The surface this binder covers on a Pseudomonadota ferredoxin is a patch of beta sheet, together with its neighboring loops and the protein's N-terminal segment. The binder is a helical miniprotein of 90 residues, and every edit below is made to it. All structures and outcomes here are computed predictions, with no experiment behind them.

Target sequence: MIEDLPVVFKYHVFTCFQQRPPGHPRGSCMGAGAKPLWDRLQAKLNAQPNPDVSVTATGCLGFCRAGPLMVVYPEGVWYTPRTEADIDEILQSHFAEGKPVERLIIVPQP

Starting binder: SNMADMSYEDFAALSDDELRARMEQALREVRDLVERAERGEASEEEVARYMQAGAGAAMAYTIMFGREEAYEKVRQLFNMISYAKLIVNQ

## Mutant 1: Glu9Arg

Glu9, in the binder's first helix, forms a salt bridge with target Arg26. If Glu9Arg were the only difference from the starting design, would binding remain the same?

Prediction: No, it would decrease. The mutant cannot be placed on the target with confidence. A likely reason is that an attraction between opposite charges becomes a repulsion between two arginines.

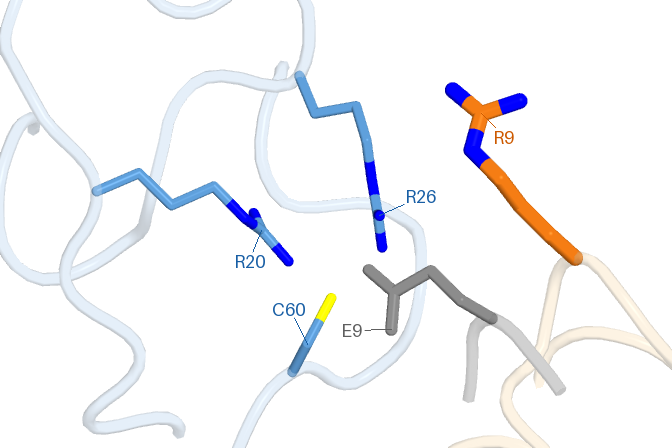
Glu9Arg, with the old side chain in gray, the new one in orange, and target Arg20, Arg26 and Cys60 in blue. Here and below, any dashes link polar atoms that lie close in one sampled model; the discussion ignores those that don't recur across predictions.

## Mutant 2: Arg75Glu

In the binder's fourth helix, Arg75 rests against target Pro74. Would Arg75Glu help or hurt the interaction?

Prediction: Hurt. No reliable binding arrangement emerges. The new negative charge may be unwelcome near the target's acidic N-terminal segment, which includes Asp4.

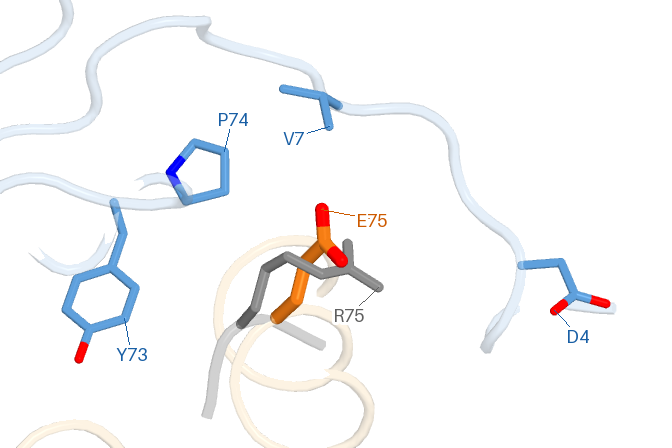
Arg75Glu, with target Asp4, Val7, Tyr73 and Pro74.

## Mutant 3: Tyr83Arg

Farther along that helix, Tyr83 lies against target Leu5 and Val8. Is Tyr83Arg something I'd regret ordering?

Prediction: Probably; binding gets worse, so the starting design stays. The binder's position becomes uncertain, plausibly because a flexible, charged side chain covers these two hydrophobic residues less well than an aromatic ring does.

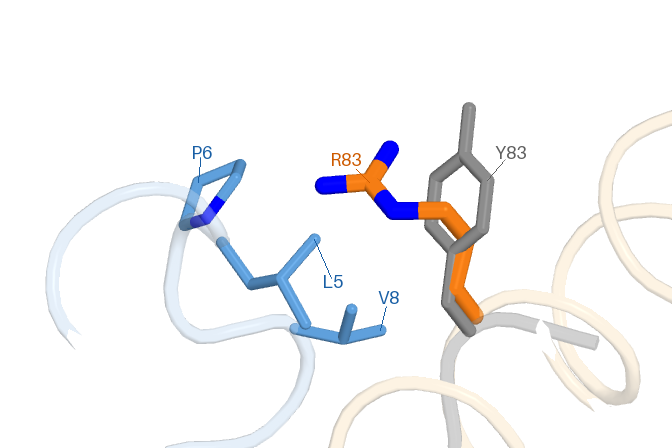
Tyr83Arg, with target Leu5, Pro6 and Val8.

## Mutant 4: Val34Phe

Val34, in the binder's second helix, makes no consistent contact with the target. With Val34Phe as the only change, would binding stay the same?

Prediction: No, it would increase, and this becomes the best design so far. The phenylalanine reaches target Ile2 and Leu5, while binder Tyr83 gains a hydrogen bond to the backbone of target Pro6. The larger side chain seems to bridge a gap to hydrophobic surface that valine leaves uncovered.

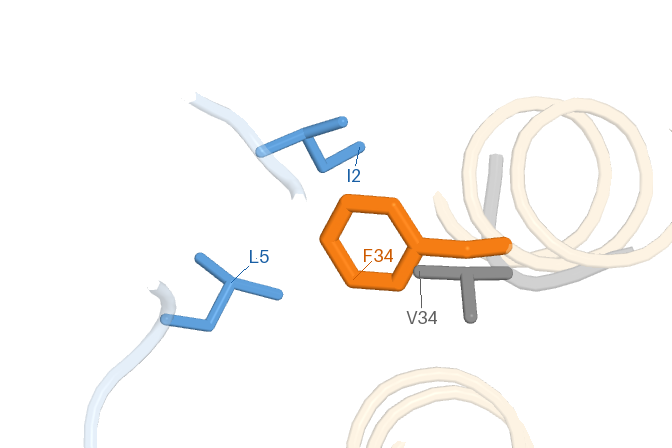
Val34Phe, with target Ile2 and Leu5.

## Mutant 5: Asn79Asp

Asn79, in the binder's fourth helix, hydrogen-bonds to the backbone of target Leu5 and Pro6. Would Asn79Asp help or hurt?

Prediction: Hurt. Aspartate only grazes target Leu5 and Pro74, and binder Tyr83 loses its hydrogen bond to target Pro6. Aspartate has nearly the shape of asparagine but cannot donate a hydrogen bond to a backbone carbonyl, which probably explains the loss.

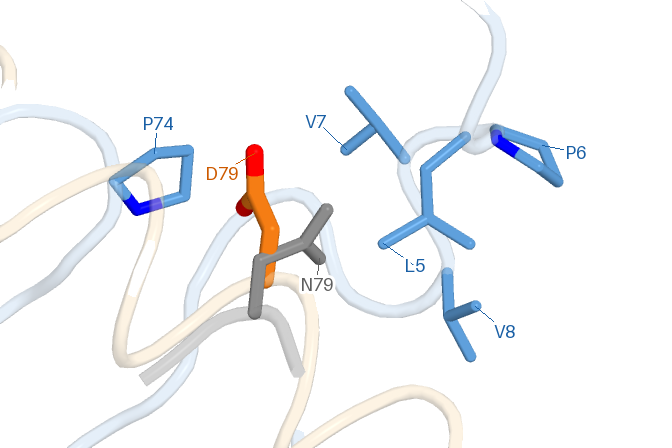
Asn79Asp, with target Leu5, Pro6, Val7, Val8 and Pro74.

## Mutant 6: Arg75Val

Binder Arg75 still leans on target Pro74. Would I regret ordering Arg75Val, as far as binding goes?

Prediction: Not really; binding is about the same, and the edit is not carried forward. Valine keeps the contact with target Pro74. Together with the glutamate result, this suggests that the position can do without a positive charge but tolerates a negative one poorly.

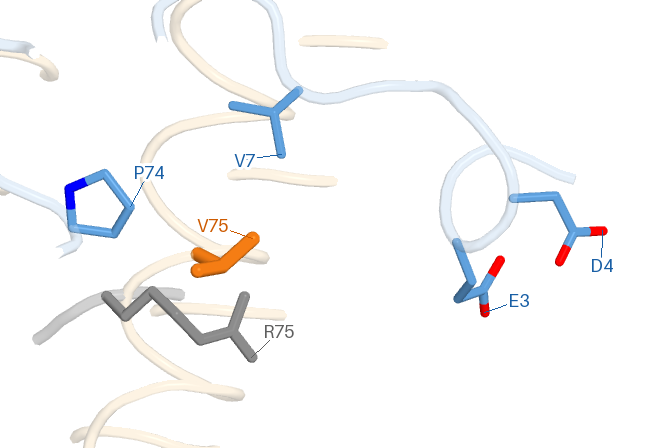
Arg75Val, with target Glu3, Asp4, Val7 and Pro74.

## Mutant 7: Asn79Gln

Asn79Gln adds one carbon to the binder side chain that hydrogen-bonds to the target backbone at Leu5 and Pro6. Would binding match that of the best design so far?

Prediction: No, it would fall sharply. Glutamine hardly meets those two residues. Binder Met51 also loses contact with target His12 and Phe14, and binder Ser82 with target Val8. An amide alone is apparently not enough: it has to sit at the proper distance, and the extra length may unsettle the surrounding interface.

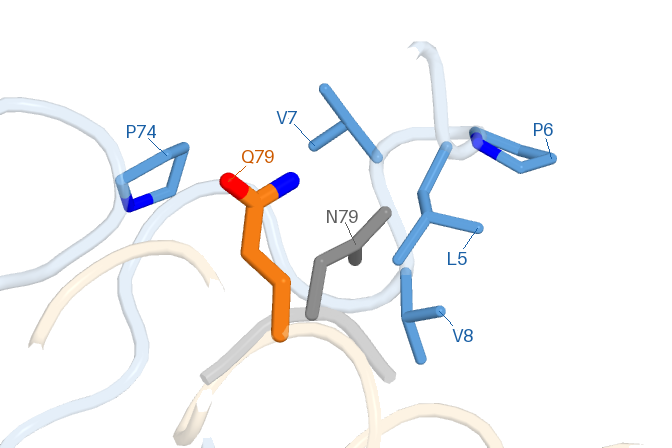
Asn79Gln, with target Leu5, Pro6, Val7, Val8 and Pro74.

## Mutant 8: Phe34His

The binder's Phe34 covers target Ile2 and Leu5. Would Phe34His strengthen or weaken the interaction?

Prediction: Weaken it. Histidine merely brushes target Leu5. Elsewhere, contacts with target Gly62 and Glu75 appear, while binder Tyr8 and Met51 lose touch with target Leu61 and His12, respectively. The smaller, more polar ring seems a poorer match for this greasy spot, which fits the idea that both reach and hydrophobicity matter here.

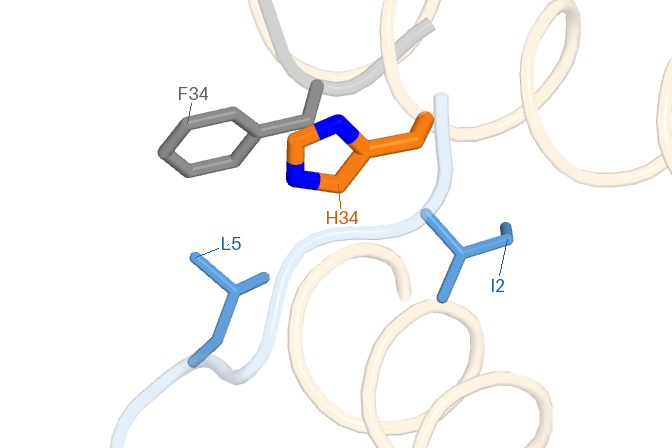
Phe34His, with target Ile2 and Leu5.

## Mutant 9: Glu35Ser

Next door in the second helix, binder Glu35 has no lasting contact with the target. Is Glu35Ser an order I'd regret?

Prediction: Probably; binding gets worse. Serine makes no lasting contact either, and binder Lys85 gains a hydrogen bond to target Thr56, so the contacts do not explain the result. Serine's weaker preference for helices is one possibility.

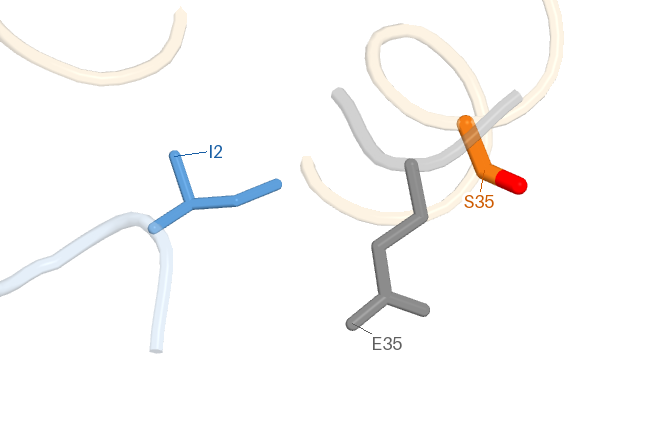
Glu35Ser, with target Ile2.

## Mutant 10: Arg31Met

Arg31, also in the binder's second helix, sits against target Ile2. If Arg31Met were the only difference from the best design so far, would binding hold steady?

Prediction: No, it would decrease. Methionine still touches target Ile2. Binder Arg75 gains a salt bridge to target Asp4 and binder Lys85 a hydrogen bond to target Thr56, while binder Met51 and Gln76 lose target His12 and Glu3, respectively. These mixed changes give no clear cause, though arginine's charge may suit the acidic residues nearby.

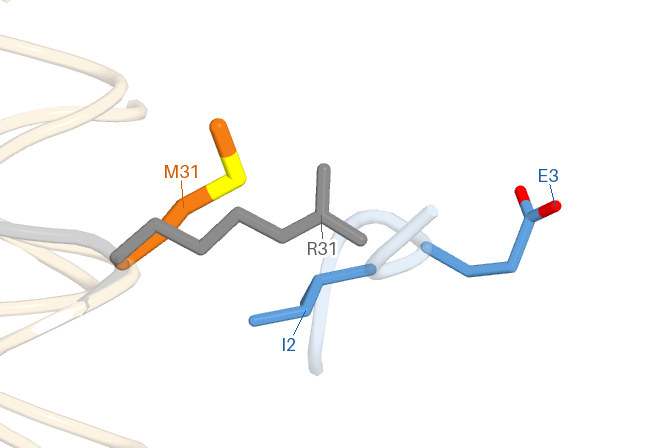
Arg31Met, with target Ile2 and Glu3.

## Mutant 11: Ala55His

In the binder's third helix, Ala55 faces the target's sheet and touches Thr58 there. Would Ala55His help or hurt?

Prediction: Help, by a large margin. Val34Phe + Ala55His is now the best design so far. Histidine nestles against target Phe14, Leu61 and Tyr73, and binder Gln52 gains hydrogen bonds to target Thr58 and the backbone of target Ala57. The ring probably fills space that alanine leaves empty, outweighing some contacts lost by binder Tyr8 and Met51.

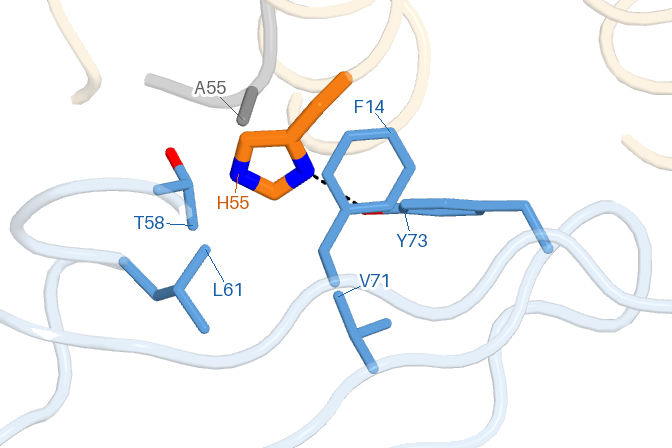
Ala55His, with target Phe14, Thr58, Leu61, Val71 and Tyr73.

## Mutant 12: Met51Ala

One helical turn away, binder Met51 lies across target Phe14 and Thr56. Binding-wise, would I regret ordering Met51Ala?

Prediction: Probably; binding weakens. Alanine keeps only a glancing contact with target Phe14. Methionine's long, nonpolar side chain likely covers a part of the sheet that a methyl group cannot reach.

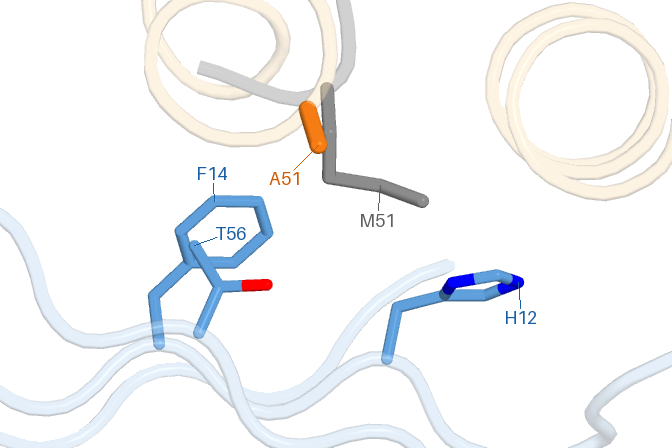
Met51Ala, with target His12, Phe14 and Thr56.

## Mutant 13: Met59Ala

Binder Met59, in the same helix, touches target Trp78, and its backbone hydrogen-bonds to target Tyr73. Would Met59Ala leave binding unchanged?

Prediction: No, binding would increase, and the edit joins the best design so far. Alanine keeps both interactions. Binder His55 now also reaches target Thr58 and Val71, and binder Tyr8 regains target Leu61. Removing bulk here may let the helix settle more snugly against the sheet.

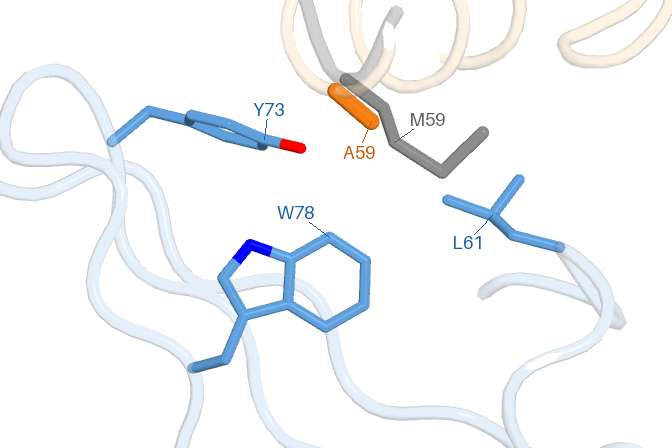
Met59Ala, with target Leu61, Tyr73 and Trp78.

## Mutant 14: Arg67Lys

Arg67, in the binder's fourth helix, touches target Gly76 and hydrogen-bonds to the backbone of target Glu75. Would Arg67Lys help or hurt?

Prediction: Neither, really, so arginine stays. Lysine keeps the contact with target Gly76 but not the hydrogen bond, suggesting that this bond contributes little.

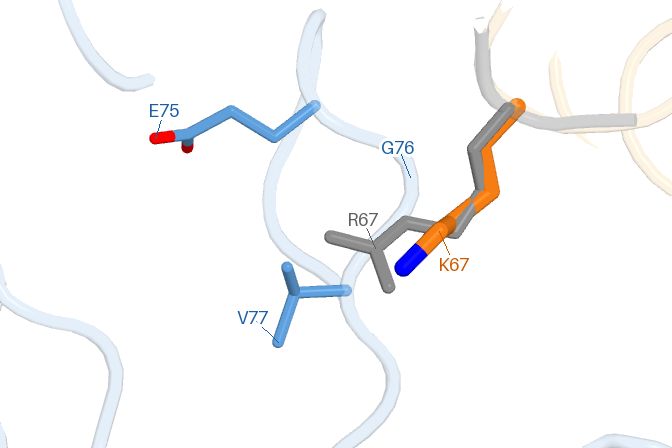
Arg67Lys, with target Glu75, Gly76 and Val77.

## Mutant 15: Arg22Met

Arg22 sits in the binder's second helix, away from the target. Is Arg22Met something I'd regret ordering?

Prediction: Not really; binding is essentially unchanged, and the edit is left behind. Methionine also stays clear of the target, which probably explains why little happens. Elsewhere, binder Gln76 picks up target Glu3, and binder Tyr83 loses its packing against target Pro6.

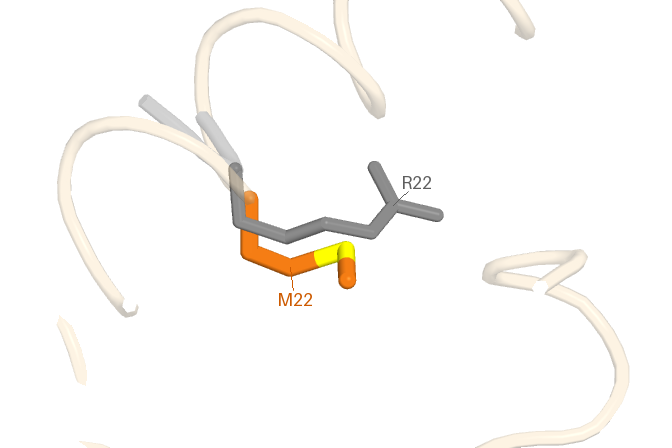
Arg22Met, with no target residue close enough to be drawn.

## Mutant 16: Asn2His

Asn2 lies in a loop at the binder's N-terminus and has no regular partner on the target. With Asn2His alone, would binding remain the same?

Prediction: Yes, about the same, and asparagine is kept. Histidine finds no partner either, presumably because the position is too far from the interface.

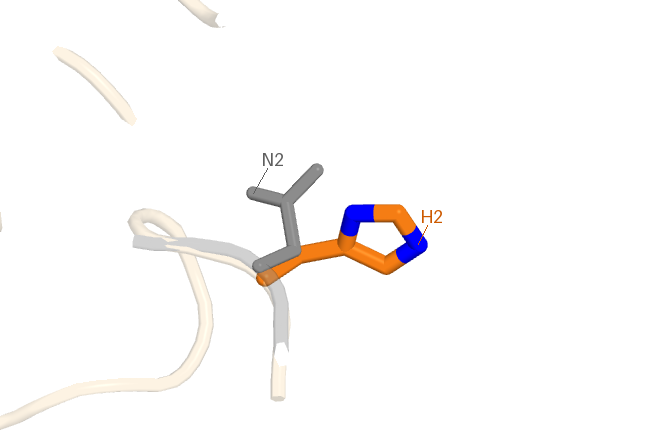
Asn2His, with no target residue near enough to show.

## The resulting design

The best design overall is Val34Phe + Ala55His + Met59Ala. It is predicted to bind far better than the starting design, and its interface is modelled with confidence.

Final binder: SNMADMSYEDFAALSDDELRARMEQALREVRDLFERAERGEASEEEVARYMQAGHGAAAAYTIMFGREEAYEKVRQLFNMISYAKLIVNQ

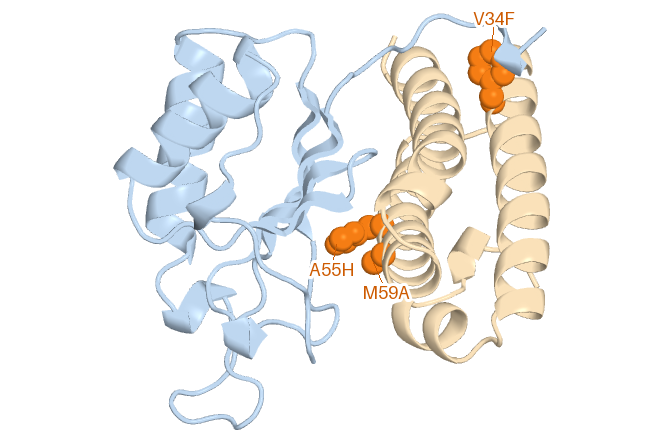
The whole final complex, with the target in pale blue, the binder in pale orange, and the side chains of Val34Phe + Ala55His + Met59Ala as orange spheres.

## What this target wants from a binder

Over the target's sheet, the predictions favor a third helix whose side chains are sized to the space available. That means a long, nonpolar Met51 on target Phe14 and Thr56, a His55 ring among target Phe14, Leu61 and Tyr73, and a small Ala59 beside target Trp78. The same methionine-to-alanine edit has opposite effects at binder positions 51 and 59, though the benefit at 59 is seen only with His55 already present and is untested without it.

Along the target's N-terminal segment, the predictions favor aromatic cover, with binder Phe34 on target Ile2 and Leu5, and binder Tyr83 on target Leu5 and Val8. The backbone there appears to need a short, neutral hydrogen-bond donor. Binder Asn79 supplies it, bonding to target Pro6 and Val8 in the final model.

The edits to avoid, on these predictions, are charge reversals at binder positions 9 and 75, histidine at 34, arginine at 83, alanine at 51, and aspartate or especially glutamine at 79. Binder Arg31 and Glu35 are also worth keeping, for less clear reasons. Valine at binder position 75, lysine at 67, and the edits far from the interface at 2 and 22 are tolerated, but offer no expected gain in binding.